Nanobody against a DUF982 domain protein: which side chains suit this site?

Target, a DUF982 domain-containing protein from Neorhizobium (possibly one domain of it): MFDILGTTTFKPVTIKLRGQARYDVVRDAHEALKLLALEWPIESSPAASEATRLCLRLLNDDAEPNDVRQAFVVAAKEAFAQVEA
Binder, the starting nanobody: QVKLQQSGGGLVQPGGSLRLSCAASESFTKPHTMGWYRQAPGNQRELVATITSGGSTNYADSVKGRFTISRDNAKNTVYLQMNNLEPGDTAVYYCNLSAKLLEGYTLQYWGQGTQVTVSS

Co-folded model of the target and the binder:
């Protein structure tokens, strides 16, 4: 059984996290959560916490994808990432 | 997507040894924990051993002194050395990588599982 794409996805966001040489194309809540949990360049960010919360709600089909995407963009900008939204 | 590639396992006699490996497809810059869980038919999946990115280890009581978890950060790989195996160690062993997100919620990735069978 494959996961149904589109239940956790949003319009892609291309970002370059501070301290990384690469750009990441973030297409869904799982990819966003990975970056927030395992690679985020700052600690204890209010915007990152909100983005994390909204990603978790999207995984439970309890958030609007565009709202989640926007929260992630805000968190990335607060962390001084380069964002191509 | 983080992938956890497991290797090792198989059939061994009581008192024997096996070494399990689990390689993560990426390296990470924030704290996380990797480890091993196991599940025998009809039972719940249970913790076996964990090791944090900082090197702290934790073991289930049933395996203390017999199993050793270790980590090679350069290879993003954790190992479980299993000595003096008993029939009760027979199970499918699953590698896990976890990171805390928010209060009570954890981001987790699981390996595909490998069968360990201890039989005379």
């Amino acid at each position: 059984m494959f996961d149904i794409l589109g239940t956790t996805t949003f319009k892609p966001v291309t970002i370059k996290l501070r301290g990384q040489a690469r750009y990441d194309v973030v297409r869904d809540a799982h990819e966003a959560l990975k970056l927030l949990a395992l690679e985020w360049p700052i600690e204890s960010s209010p915007a990152a916490s909100e983005a994390t919360r909204l990603c978790l709600r999207l995984l439970n089909d309890d958030a609007e994808p565009n709202d989640v995407r926007q929260a992630f963009v805000v968190a990335a900008k607060e962390a001084f990432a380069q964002v191509e939204a | 997507q983080v992938k956890l590639q497991q290797s090792g396992g198989g059939l061994v006699q009581p008192g024997g040894s096996l070494r399990l490996s689990c390689a993560a497809s990426e390296s990470f810059t924030k704290p996380h924990t990797m480890g091993w869980y196991r599940q025998a038919p009809g039972n719940q999946r249970e913790l076996v051993a964990t090791i944090t990115s900082g090197g702290s280890t934790n073991y289930a009581d049933s395996v203390k002194g017999r199993f050793t978890i270790s980590r090679d950060n350069a290879k993003n790989t954790v190992y479980l050395q299993m000595n003096n195996l008993e029939p009760g160690d027979t199970a499918v062993y699953y590698c896990n990588l976890s990171a805390k997100l928010l209060e009570g919620y954890t981001l987790q990735y699981w390996g595909q599982g490998t069968q360990v069978t201890v039989s005379s």

The structures here are models, and each verdict on binding is a prediction drawn from a score of the modelled interface, not a measurement.

The site on the target is a helix carrying H30, L33, K34, L36, A37, L38 and E39, the loop after it (W40 to E43), a second helix with S49, T52, R53 and L56, and a nearby loop from L17 to Q20. It mixes greasy leucines with charged residues and some exposed backbone. The nanobody meets it with two loops. In CDR1, E26 forms a salt bridge with the target's K34, F28 and H32 sit against L38, T29 pairs backbone to backbone with L38, and K30 lies along A37 to W40. In CDR3, L97 and A99 touch L38, L101 reaches L33 and T52, L102 covers T52, R53 and L56, and Y105 meets L56. Each round below is compared with the incumbent, the best design so far.

Round 1 is K30R + Y105H, and predicted affinity increases. In CDR1, K30 used its side chain to hydrogen-bond the backbone of the target's L36. R30 keeps the packing on A37, L38, E39 and W40 and the backbone pairing with L38, but its side chain now bonds to the backbone of W40 and I42. In CDR3, H105 still packs on L56, as Y105 did. Arginine's extra hydrogen-bonding capacity may help, though the pair was only tested together. This design becomes the incumbent.

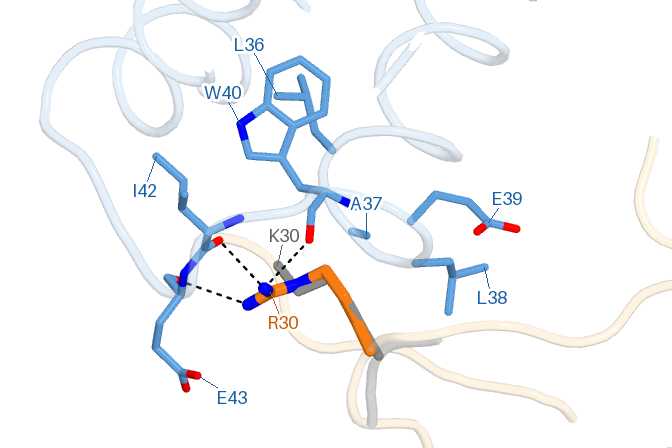
K30R in close-up, with the old side chain gray, the new one orange and target residues L36, A37, L38, E39, W40, I42 and E43 blue. Here and below, any dashes link polar atoms that lie close in one sampled model; only those that persist from model to model count as bonds in the text.

Round 2 is T29S, a CDR1 change that is predicted to be neutral. T29's listed contact is a backbone-to-backbone hydrogen bond with the target's L38, and S29 keeps it. Serine is simply a slightly smaller hydroxyl residue, so little is likely to change when the backbone does the work. The incumbent stays.

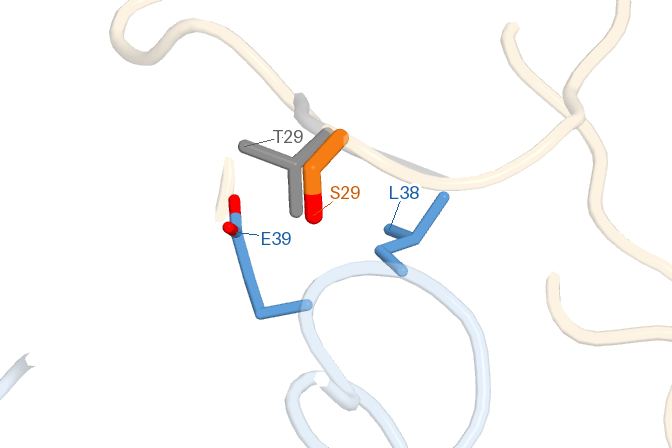
T29S in close-up, with target residues L38 and E39 drawn.

Round 3 is R30T + Y109S, and it is expected to be a far weaker binder. R30 packs on A37, L38, E39 and W40 and bonds to loop backbone; Y109, late in CDR3, only grazes K34 and L38. The model gives no reliable placement for the variant, so its new contacts can't be read. Both mutations shorten a side chain, which probably costs contact, but this round can't say which one matters more. The incumbent stays.

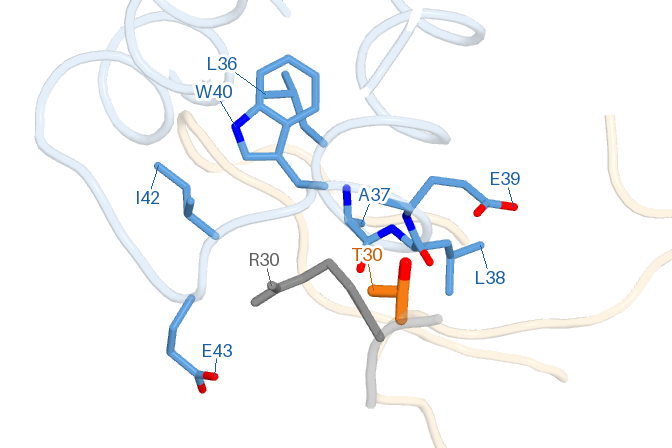
R30T in close-up, laid onto the earlier design's pose, with target residues L36, A37, L38, E39, W40, I42 and E43 drawn.

Round 4 is Y109S on its own, and it is predicted to be strongly deleterious. So this mutation alone is enough for a large drop, and the effect of R30T in the previous round remains open. Y109's light contact with K34 and L38 looks too modest to explain the size of the loss, and S109 has no dependable modelled position. Losing a large aromatic ring for a small polar group is the likeliest factor. The incumbent is unchanged.

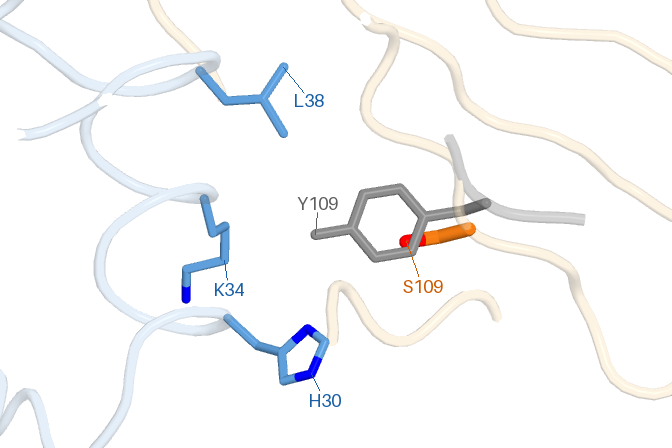
Y109S in close-up, with target residues H30, K34 and L38 drawn.

Round 5 is L101V + L107W, both in CDR3, and predicted affinity decreases sharply. L101 packed on L33 and T52; V101 touches A37 instead. L107 packed on L33, K34 and L38; W107 keeps L33 but moves to H30 and L59, giving up K34 and L38. One side chain shrinks and the other grows, so the greasy fit probably suffers, though the two effects can't be separated. The incumbent stays.

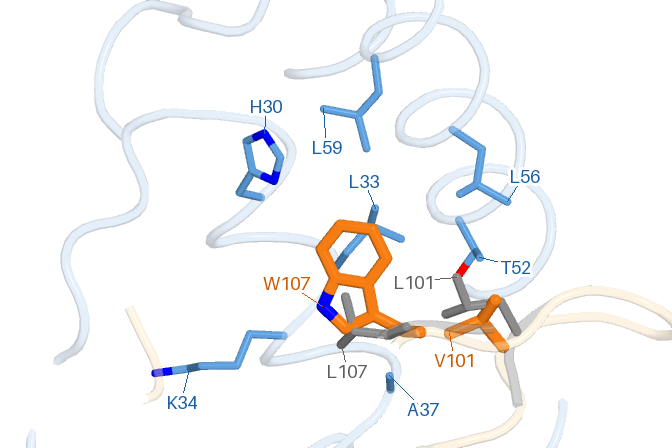
L101V and L107W in close-up, with target residues H30, L33, K34, A37, T52, L56 and L59 drawn.

Round 6 is T29R, and it is predicted to be beneficial. The backbone bond to L38 survives, and the new side chain adds a good deal: hydrogen bonds to the backbone of the target's R18 and E39, and packing on Q20, E39 and P41. A long, positively charged side chain plausibly suits this spot because it can reach both loops and lies beside the acidic E39. T29R is carried forward in the new incumbent.

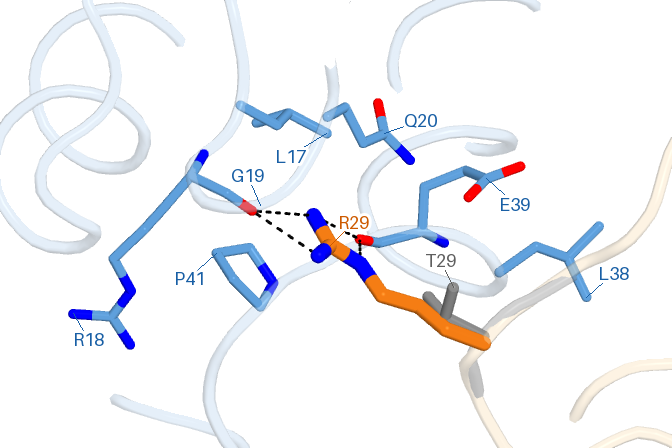
T29R in close-up, with target residues L17, R18, G19, Q20, L38, E39 and P41 drawn.

Round 7 is E26S + L97A, and it is expected to be a much weaker binder. E26 in CDR1 forms the salt bridge with K34, although it also sits near the like-charged E39. L97 in CDR3 packs on L38. Neither replacement is placed with confidence. Serine can't carry the charge and alanine offers less greasy surface, so either loss could contribute; the round doesn't divide the blame. The incumbent stays.

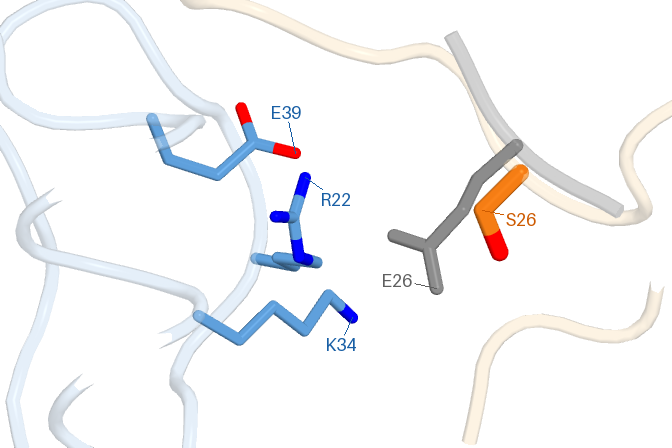
E26S in close-up, laid onto the earlier design's pose, with target residues R22, K34 and E39 drawn.

Round 8 is R29Q + R30Y, and it is predicted to be severely harmful. The incumbent's R29 reaches the backbone of R18 and E39, while R30 packs along A37 to W40 and bonds to the backbone of I42. The variant's own contacts can't be modelled reliably. Both mutations remove a positive charge close to E39, which is a reasonable suspect, but the two are not tested apart. The incumbent stays.

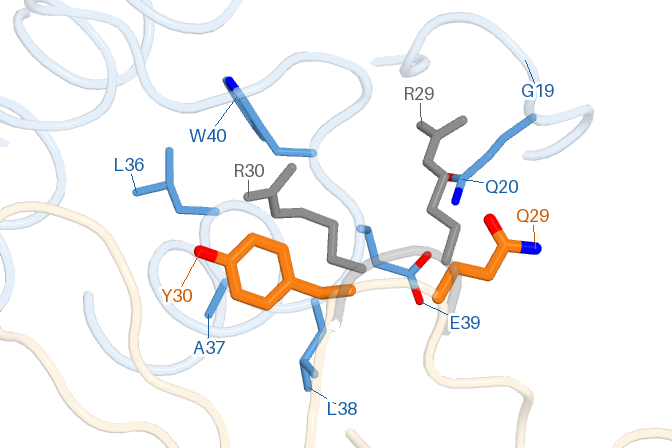
R29Q and R30Y in close-up, laid onto the earlier design's pose, with target residues G19, Q20, L36, A37, L38, E39 and W40 drawn.

Round 9 is F28R + R30I, and predicted affinity decreases by a large margin. F28 packs on L38, and R30 has the wide contacts described above. The mutations put a charge where there was an aromatic ring and a greasy side chain where there was a charge. That swap probably suits neither place, but the model settles on no trustworthy arrangement for the variant. The incumbent stays.

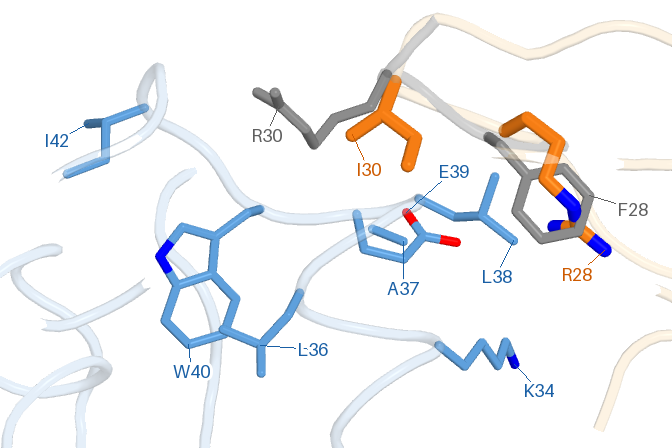
F28R and R30I in close-up, laid onto the earlier design's pose, with target residues K34, L36, A37, L38, E39, W40 and I42 drawn.

Round 10 is F28L, a single mutation, and it is predicted to be strongly deleterious. L28 still packs on the target's L38. Elsewhere, L97 loses L38, and L101 trades T52 for L56. Those shifts are small next to the predicted drop, so the contacts explain it only in part. Leucine is greasy but has no aromatic ring, and the ring may be what counts. The incumbent stays.

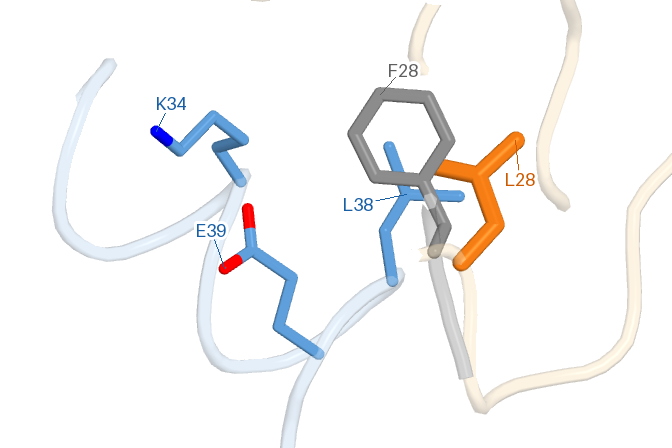
F28L in close-up, with target residues K34, L38 and E39 drawn.

Round 11 is S27H + L107E, and it is expected to be a far weaker binder. S27 in CDR1 only brushes E39, whereas L107 in CDR3 packs on L33. The variant has no firm modelled pose. A charged glutamate facing a leucine is a likely problem, but S27H came along with it and can't be cleared. The incumbent stays.

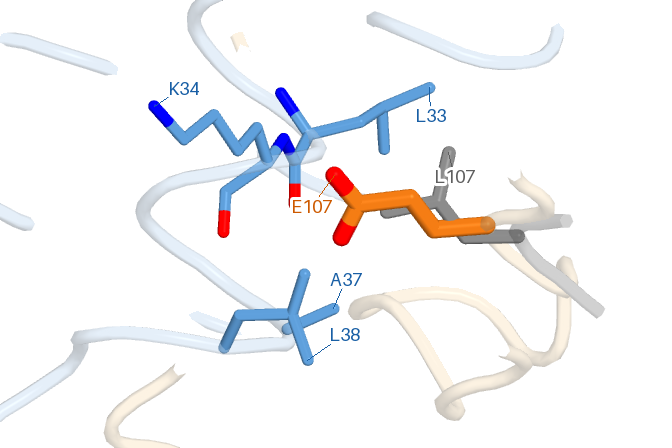
L107E in close-up, laid onto the earlier design's pose, with target residues L33, K34, A37 and L38 drawn.

Round 12 is Y109L, and it is predicted to be harmful, though less drastically than Y109S. L109 does pack on K34. In exchange, V2 loses its contact with K34, E26 loses its salt bridge with K34, and R29 lets go of Q20. L101 picks up A37. A greasy side chain of fair size may replace part of the tyrosine, but not its aromatic ring or hydroxyl. The incumbent stays.

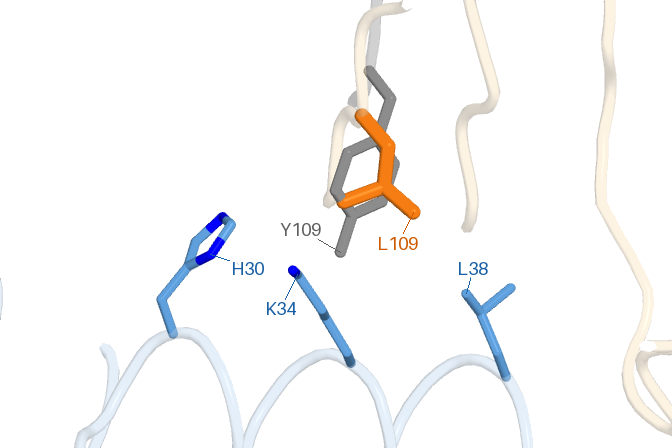
Y109L in close-up, with target residues H30, K34 and L38 drawn.

Round 13 is F28K, and predicted affinity decreases greatly. On paper it looks attractive: K28 still packs on L38 and gains a salt bridge with E39. But R29 loses its bond to the E39 backbone and its packing on Q20 and P41, while R30 gains a bond to the backbone of A37 and L101 gains L56. The new charge seems a poor substitute for the aromatic ring. The incumbent stays.

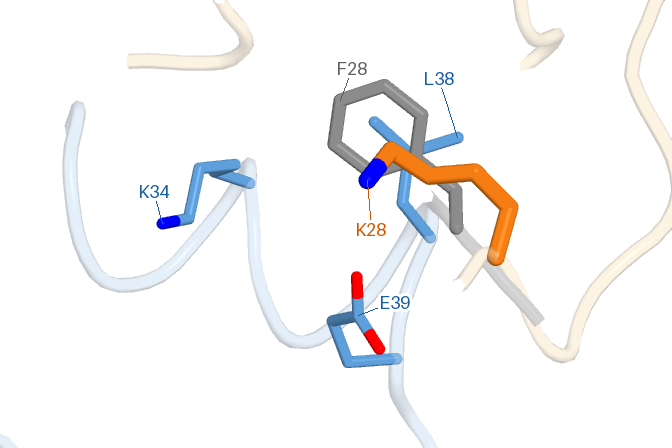
F28K in close-up, with target residues K34, L38 and E39 drawn.

Round 14 is E26Q, and it is predicted to be neutral. The salt bridge with K34 goes, and Q26 hydrogen-bonds to both K34 and E39 instead. R30 loses its bond to the I42 backbone. Being uncharged, glutamine also avoids the like charge near E39, which may offset the lost salt bridge. The incumbent stays.

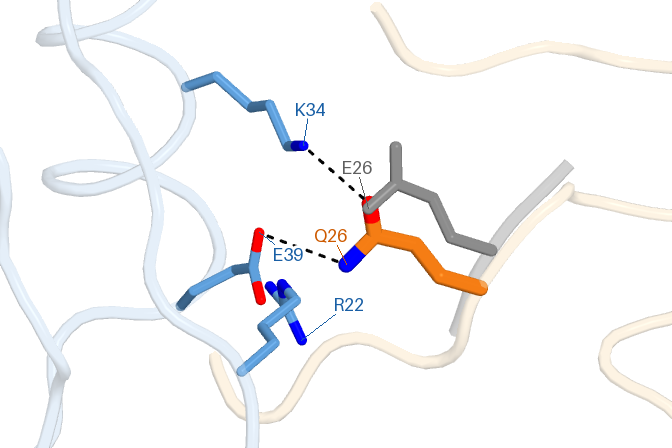
E26Q in close-up, with target residues R22, K34 and E39 drawn.

Round 15 is H32Y + L102V, and it is predicted to be helpful. Y32 in CDR1 packs on L38 as H32 did, and V102 in CDR3 still covers S49, T52 and R53. Around them, F28 gains E39, L101 gains L56, and L97 loses L38. Tyrosine's larger aromatic ring may suit the greasy L38, but the contacts barely separate the designs, and neither mutation can take the credit alone. Both are carried forward in the new incumbent.

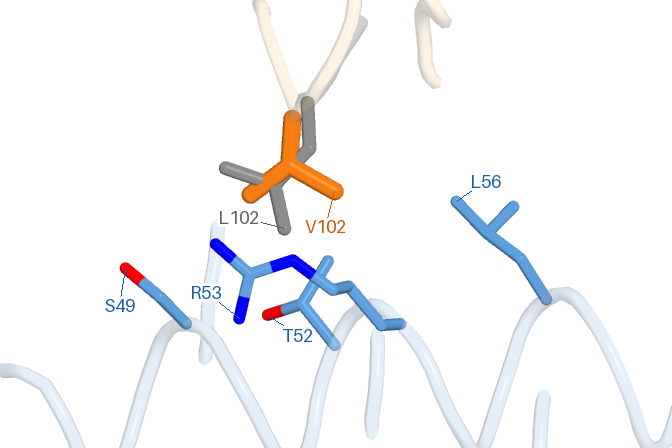
L102V in close-up, with target residues S49, T52, R53 and L56 drawn.

Round 16 is R30Q + A99R, and it is expected to be a much weaker binder. Q30 keeps its backbone pairing with L38 and side-chain bonds to the backbone of W40 and I42, but no longer packs on E39 and W40. R99 packs on A37 and L38 and bonds to the A37 backbone, where A99 merely touched L38. Meanwhile Y32 loses L38, L101 loses L33 and V102 loses T52, while L97 and L107 gain L38. The bulk of R99 may disturb its neighbors, though R30Q could share the blame. The incumbent stays.

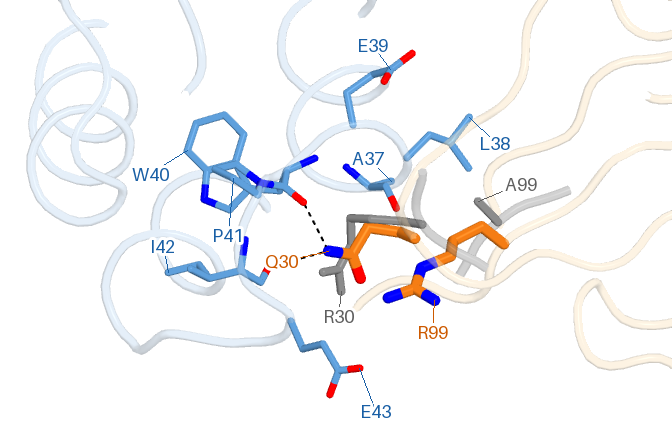
R30Q and A99R in close-up, with target residues A37, L38, E39, W40, P41, I42 and E43 drawn.

Round 17 is Y32F + L107Y, and predicted affinity decreases heavily. F32 hardly meets L38, where Y32 packed on it. Y107 keeps L33 and K34 and adds A37 and L38, so the count of neighbors at that position rises even as the prediction falls. L101 swaps L56 for A37. The larger ring at 107 may upset the fit around it, but the pair leaves that unproven. The incumbent stays.

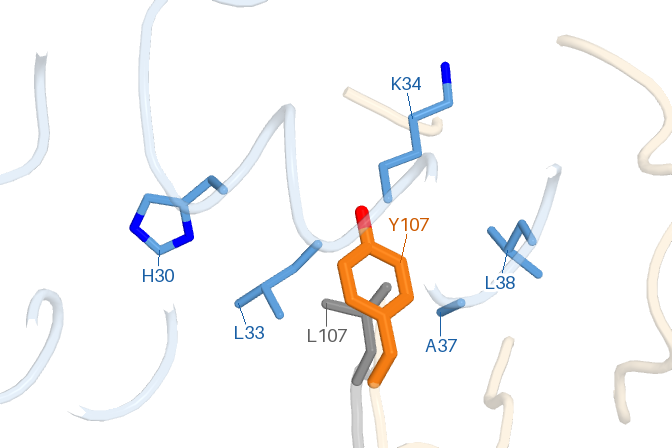
L107Y in close-up, with target residues H30, L33, K34, A37 and L38 drawn.

The best design overall is therefore the one from round 15, carrying T29R, K30R, H32Y, L102V and Y105H: QVKLQQSGGGLVQPGGSLRLSCAASESFRRPYTMGWYRQAPGNQRELVATITSGGSTNYADSVKGRFTISRDNAKNTVYLQMNNLEPGDTAVYYCNLSAKLVEGHTLQYWGQGTQVTVSS

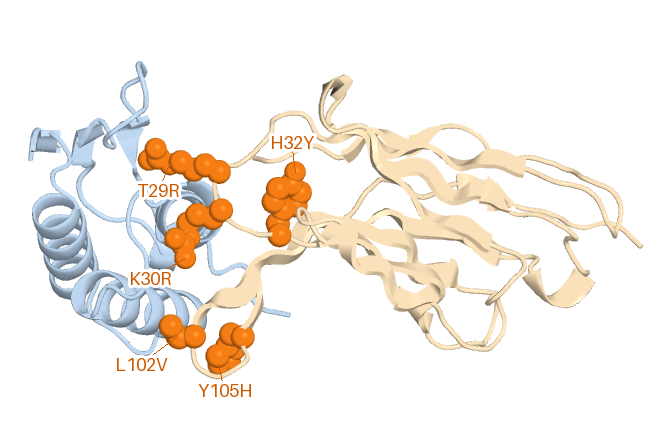
The whole final complex, with the target pale blue, the binder pale orange and the side chains that differ from the start shown as orange spheres.

It is predicted to bind far more strongly than the start, with moderate confidence in the modelled interface.

What do the predictions favor here? In CDR1, keep an aromatic ring at F28 against L38: leucine and lysine each fail there alone, even with L38 still in contact. Arginine at 29 is the clearest gain, since it was tested alone and reaches the backbone of R18 and E39. Arginine at 30 also looks right, but its arrival and every attempt to replace it came with a second mutation. At 26, glutamate and glutamine do equally well, so a polar partner for K34 seems enough; serine was tried only alongside L97A. Tyrosine at 32 is reasonable, though never isolated.

In CDR3, keep Y109: serine is far worse and leucine worse, each alone. Keep leucine at 101 and 107, facing the greasy stretch around L33. Tryptophan, glutamate and tyrosine at 107 all coincide with large losses, always in company. A small residue at 99 is the safer choice, and valine at 102 and histidine at 105 are acceptable within their pairs.

Above all, avoid trading an aromatic or greasy anchor for a charge just to gain one new contact. F28K makes a salt bridge and is still predicted to lose badly.